Reading the interface of a minibinder against a ribonuclease P protein

The target is the protein component of ribonuclease P, the enzyme that trims precursor tRNAs, from an unclassified Candidatus Kentron.

Target sequence, possibly one domain of the protein: MNPIPASSQDSSSQDHPVSNGFPRSLRLRHKRDYARVFDAPCRSIDAIAVVLGRRNDQGVPRLGLAISKRRVRRAVARNRIKRLTRESFRTHRRQLQGLDVVIIAKAAMESIETADFFRSLERHWKKIRNRCDSS

The site combines a target helix bearing Tyr34, Ala35 and Phe38 with strand residues such as Ala66 and Ile104. Basic side chains, including Lys31, Arg43 and Arg71, accompany this largely nonpolar patch.

Starting minibinder, 68 residues: EEEEREMNRLIYEAFFEDIELSPEERAVLERGPGEAEFREFLRENLRLSREEFDRKFEEFIKAKAAAQ

Structures and outcomes here are all computed, not measured, so read every effect on binding as a prediction. Each variant mutates the binder and is compared with the running best, initially the starting design.

What does R39H+R50T do? Prediction: The score is about the same. Binder Arg39 loses its glancing contact with target Asp39 on becoming histidine, while Thr50 rests against target His30 as the arginine does. Neither mutation is kept.

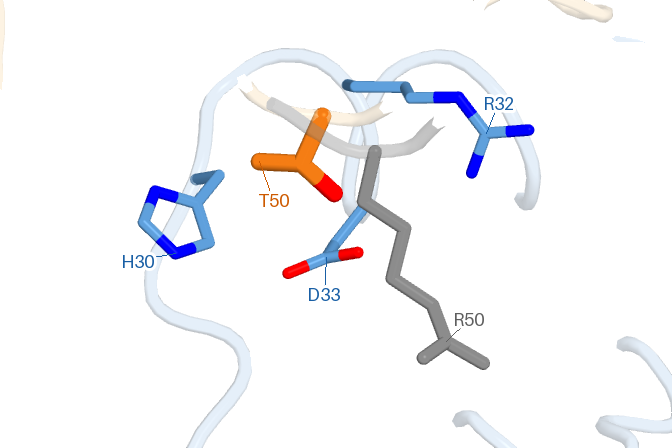
R50T near target His30, Arg32 and Asp33, with the old binder overlaid on the new pose, the old side chain gray, the new one orange and target residues blue. Dashes in these pictures mark polar contacts in a single prediction; the discussion ignores those that don't recur across predictions.

How does E4D+E30R fare? Prediction: It roughly ties and is set aside. The shorter binder Asp4 preserves the salt bridge to target Arg43. Binder position 30, previously without a stable partner, now puts a positive charge near target Arg70.

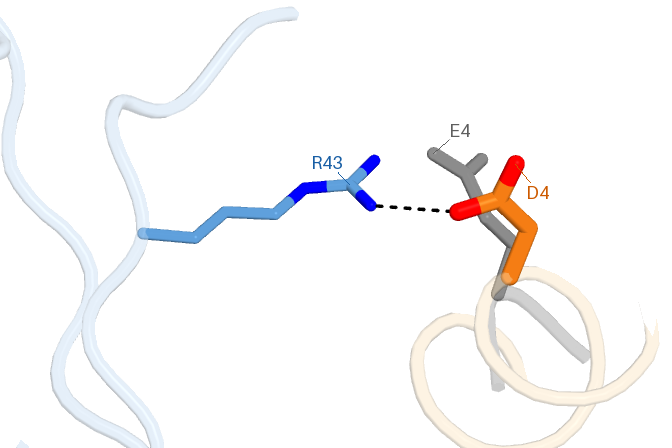
E4D beside target Arg43.

What follows from F15V? Prediction: The variant is inferior by the score. In binder helix 1, Phe15 lies against target Lys31, Tyr34 and Phe38. With valine, the binder cannot be placed reliably, suggesting that this design depends on the ring's broad nonpolar surface.

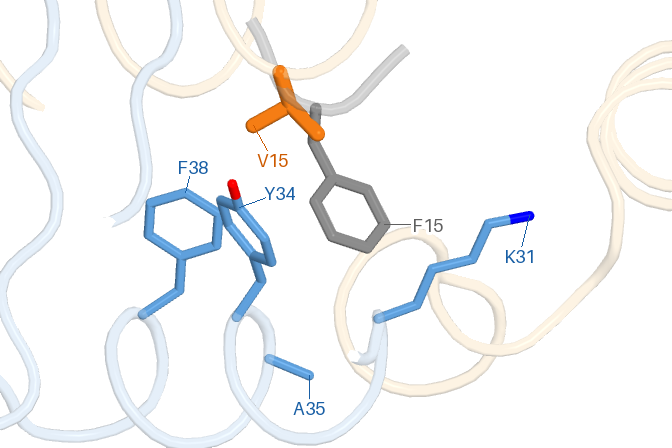
F15V with target Lys31, Tyr34, Ala35 and Phe38.

What about E30K? Prediction: It is about level with the running best and is not kept. Unlike the unpartnered glutamate, binder Lys30 in helix 2 approaches the like charge of target Arg70, with no evident net cost.

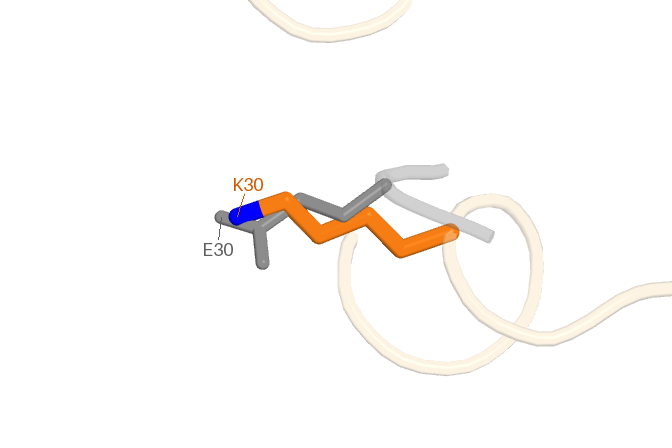
E30K, with the old binder overlaid on the new pose and no target residue near enough to draw.

How does A14E compare? Prediction: By the score, it is inferior. Binder Ala14 sits against target Ala66, whereas the glutamate variant has no dependable modelled placement. A charged group is probably costly to bury on this nonpolar surface.

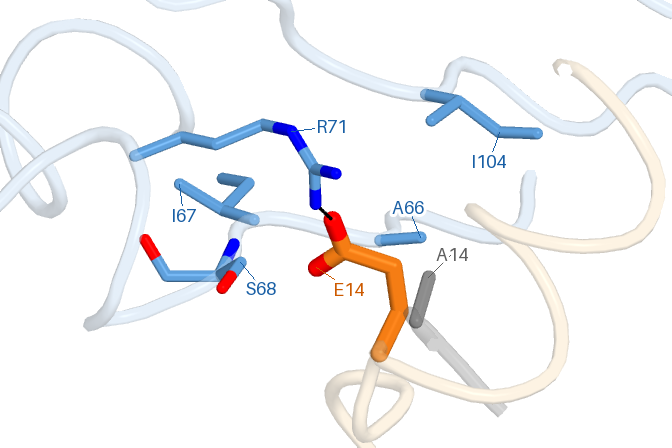
A14E among target Ala66, Ile67, Ser68, Arg71 and Ile104.

What happens with D18A? Prediction: This variant is far superior by the score and becomes the running best. Binder Asp18, in helix 1, has no lasting contact, but Ala18 meets target Tyr34. Binder Ala14 trades target Ala66 for Phe38 and Ile104, although binder Glu4 loses its salt bridge. Removing the carboxylate plausibly lets the helix settle onto the hydrophobic patch.

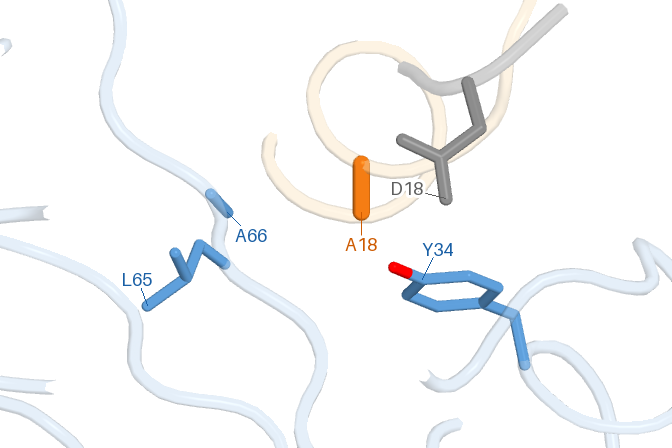
D18A near target Tyr34, Leu65 and Ala66, with the old binder overlaid on the new pose.

What does L46S do? Prediction: It is superior by the score and is carried forward. Leu46, in a binder loop, touches target Ala35, Arg36 and Asp39. Serine retains the first two contacts and hydrogen-bonds to the aspartate, so a small hydroxyl side chain seems better suited to this polar spot.

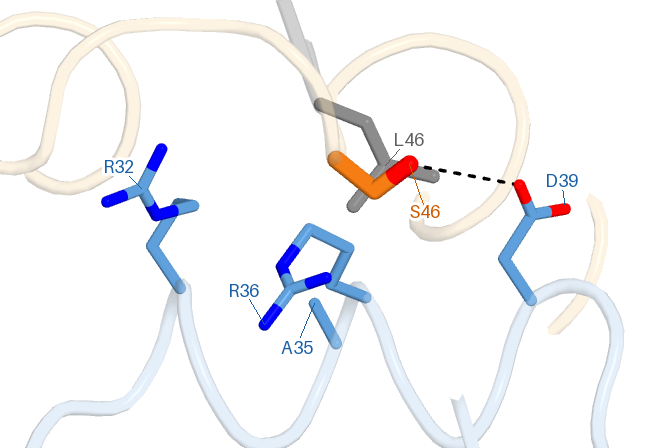
L46S with target Arg32, Ala35, Arg36 and Asp39.

How does E1Q+Y12K fare? Prediction: The score rates the pair superior, and both mutations join the running best. Neither binder position engages the target consistently, before or after. The contacts do not explain the gain, and neither mutation can be credited alone.

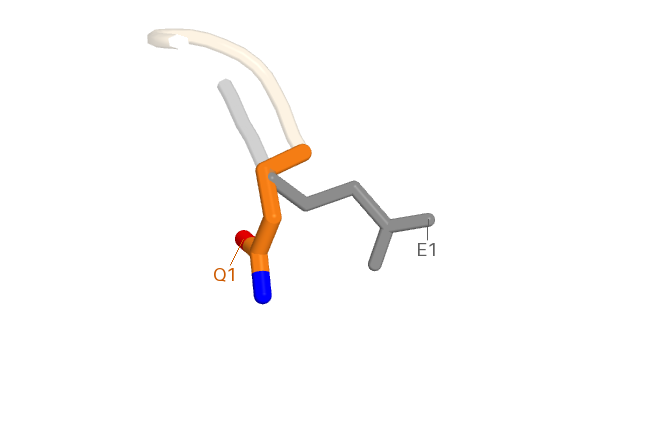
E1Q, with no target residue near enough to draw.

What comes of I19V+E40K? Prediction: The score hardly moves, and the pair is dropped. Binder Val19 touches target Lys31 and Tyr34 just as isoleucine does, while binder position 40 in helix 3 finds no stable partner with either charge.

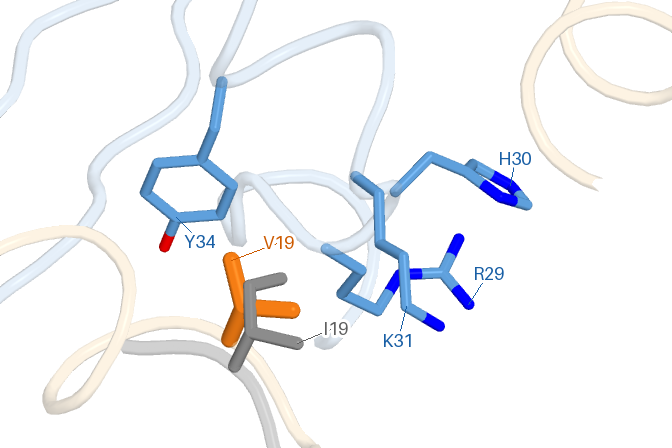
I19V near target Arg29, His30, Lys31 and Tyr34.

And E4P+F15V? Prediction: The variant is about even with the running best, which stays. Binder position 4 gives up a marginal contact with target Arg43. Binder Val15 keeps target Phe38 but loses Lys31. F15V alone is inferior in the starting design, so the mutations adopted since, or the accompanying proline, may make the ring less necessary.

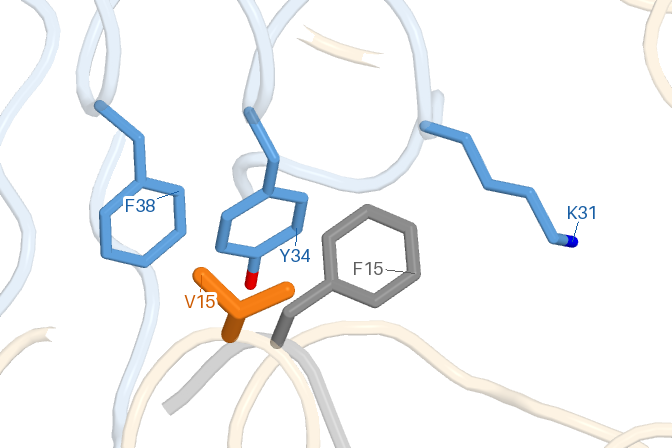
F15V beside target Lys31, Tyr34 and Phe38.

What is the effect of F53Y? Prediction: It is far inferior by the score. Phe53, in binder helix 4, nestles against target Lys31, Arg32 and Ala35. Tyrosine loses the alanine contact, the binder shifts, and binder Phe15 parts from target Lys31. The added hydroxyl probably fits poorly in this snug space.

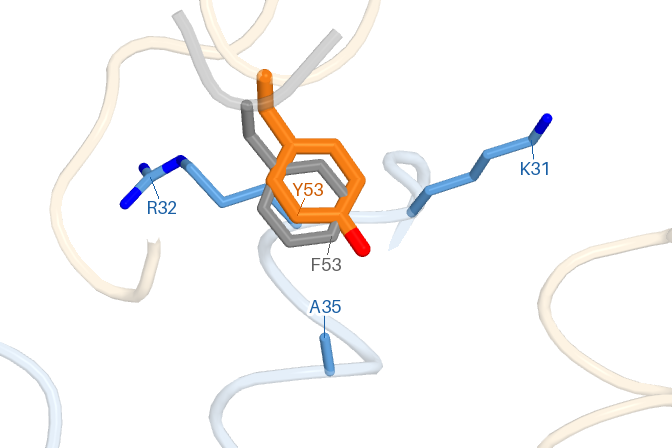
F53Y with target Lys31, Arg32 and Ala35.

How does M7V+N45F compare? Prediction: It scores much the same and is not adopted. Binder position 7 exchanges target Arg43 and Leu52 for Ile45, while binder Ile11 picks up target Val50 and Leu52, perhaps compensating. Binder position 45 only grazes target Arg32 with either side chain.

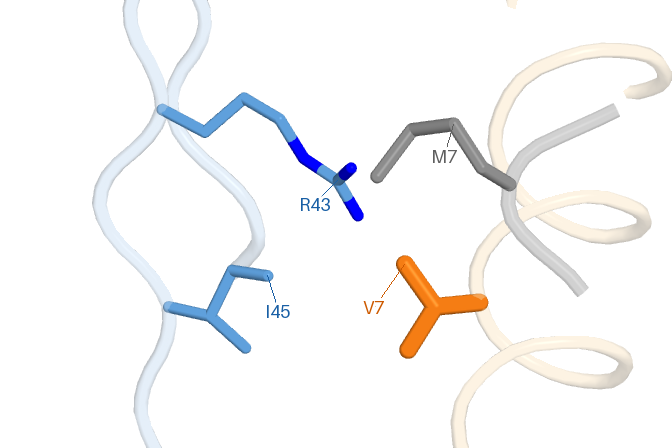
M7V near target Arg43 and Ile45, with the old binder overlaid on the new pose.

What about A14I? Prediction: The score is essentially unchanged, so alanine stays. Binder Ala14 touches target Phe38 and Ile104, and isoleucine also reaches target Tyr34, Ala66 and Val102. There is apparently room for nonpolar bulk here, which suggests that glutamate's difficulty is charge more than size.

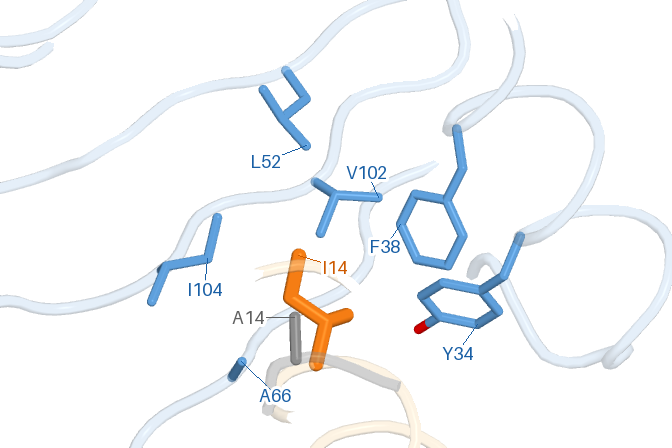
A14I among target Tyr34, Phe38, Leu52, Ala66, Val102 and Ile104.

What happens with N45Y+D54H? Prediction: Together they are inferior by the score. Binder Asp54, in helix 4, hydrogen-bonds to target His30 and forms a salt bridge with target Lys31, and histidine does neither. Binder position 45 also loses its faint contact with target Arg32. The lost polar pairing is a plausible cause, but the mutations are not tested separately.

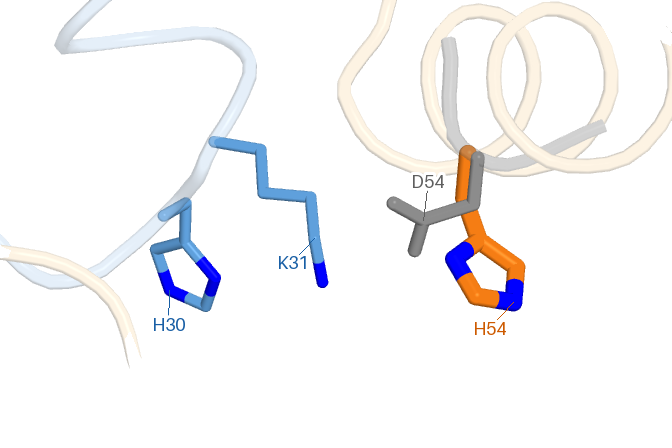
D54H beside target His30 and Lys31.

What does F16I+I19A do? Prediction: The pair is superior by the score and enters the running best. Binder position 16 makes no sustained contact either way, and binder Ala19 keeps target Tyr34 while releasing Lys31. Binder Phe15 gains target Tyr34, and binder Glu20 gains a salt bridge to target Arg29 and a backbone hydrogen bond to target Lys31. The loop may sit more favorably, though neither mutation is isolated.

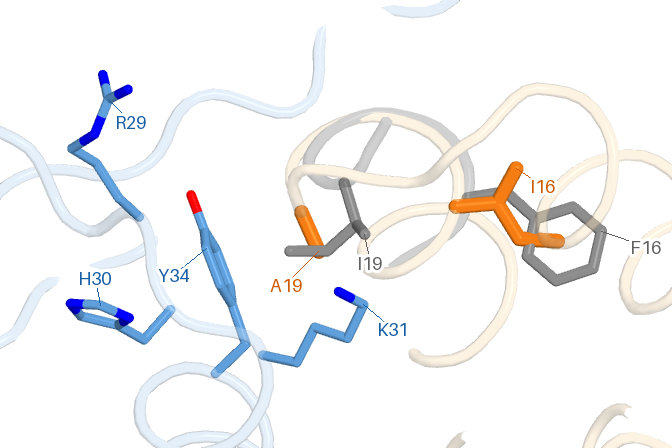
I19A and F16I with target Arg29, His30, Lys31 and Tyr34.

How does A18G+R50G fare? Prediction: It is roughly a draw, and the running best stands. Binder Ala18's packing against target Tyr34 and Ala66 gives way to a hydrogen bond from the glycine backbone to that tyrosine. Removing the binder's Arg50 side chain sacrifices packing on target His30 and a salt bridge to Asp33, but also takes positive charge away from target Arg32 and Arg62. These effects may offset each other.

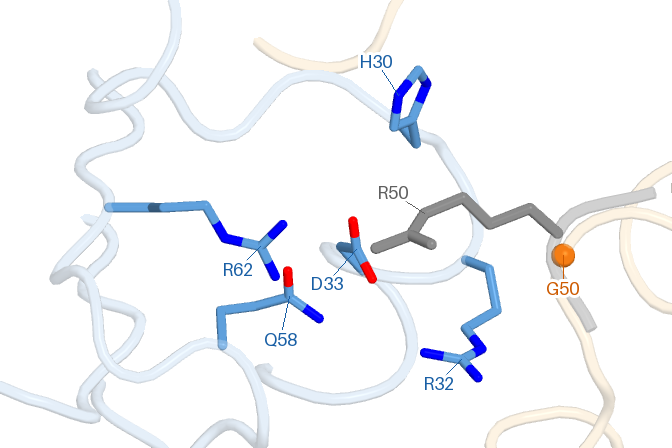
R50G near target His30, Arg32, Asp33, Gln58 and Arg62.

The overall best carries E1Q+Y12K+F16I+D18A+I19A+L46S. It is far superior to the start by the score, and its interface is predicted with confidence.

Final sequence: QEEEREMNRLIKEAFIEAAELSPEERAVLERGPGEAEFREFLRENSRLSREEFDRKFEEFIKAKAAAQ

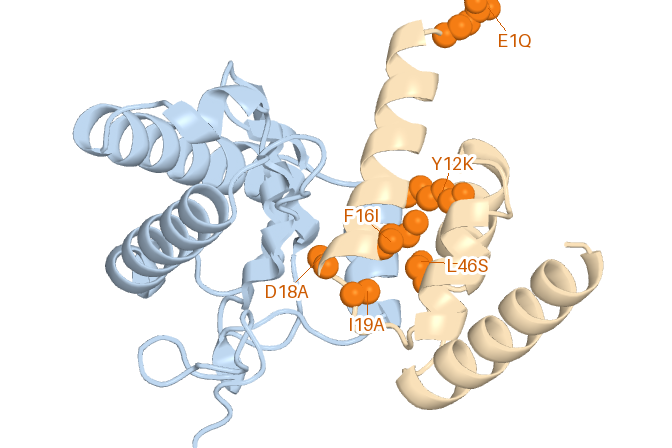
The whole final complex, with the target pale blue, the binder pale orange and side chains that differ from the start as orange spheres.

The predictions favor a binder whose helix 1 presents a nonpolar face, through Ile11, Ala14, Phe15 and Ala18, to target Tyr34, Phe38, Ala66 and Ile104. On the binder, position 14 accepts alanine or isoleucine, and position 18 suits a small, uncharged residue. Phenylalanine is the safer choice at 15, and Ala19 is favored in combination with Ile16.

Around that core, they favor binder Phe53 against target Lys31, Arg32 and Ala35, binder Ser46 hydrogen-bonded to target Asp39, and probably acidic binder residues at 20 and 54 facing target Arg29 and Lys31. They argue against carboxylates at binder positions 14 and 18, tyrosine at 53, and the combination N45Y+D54H.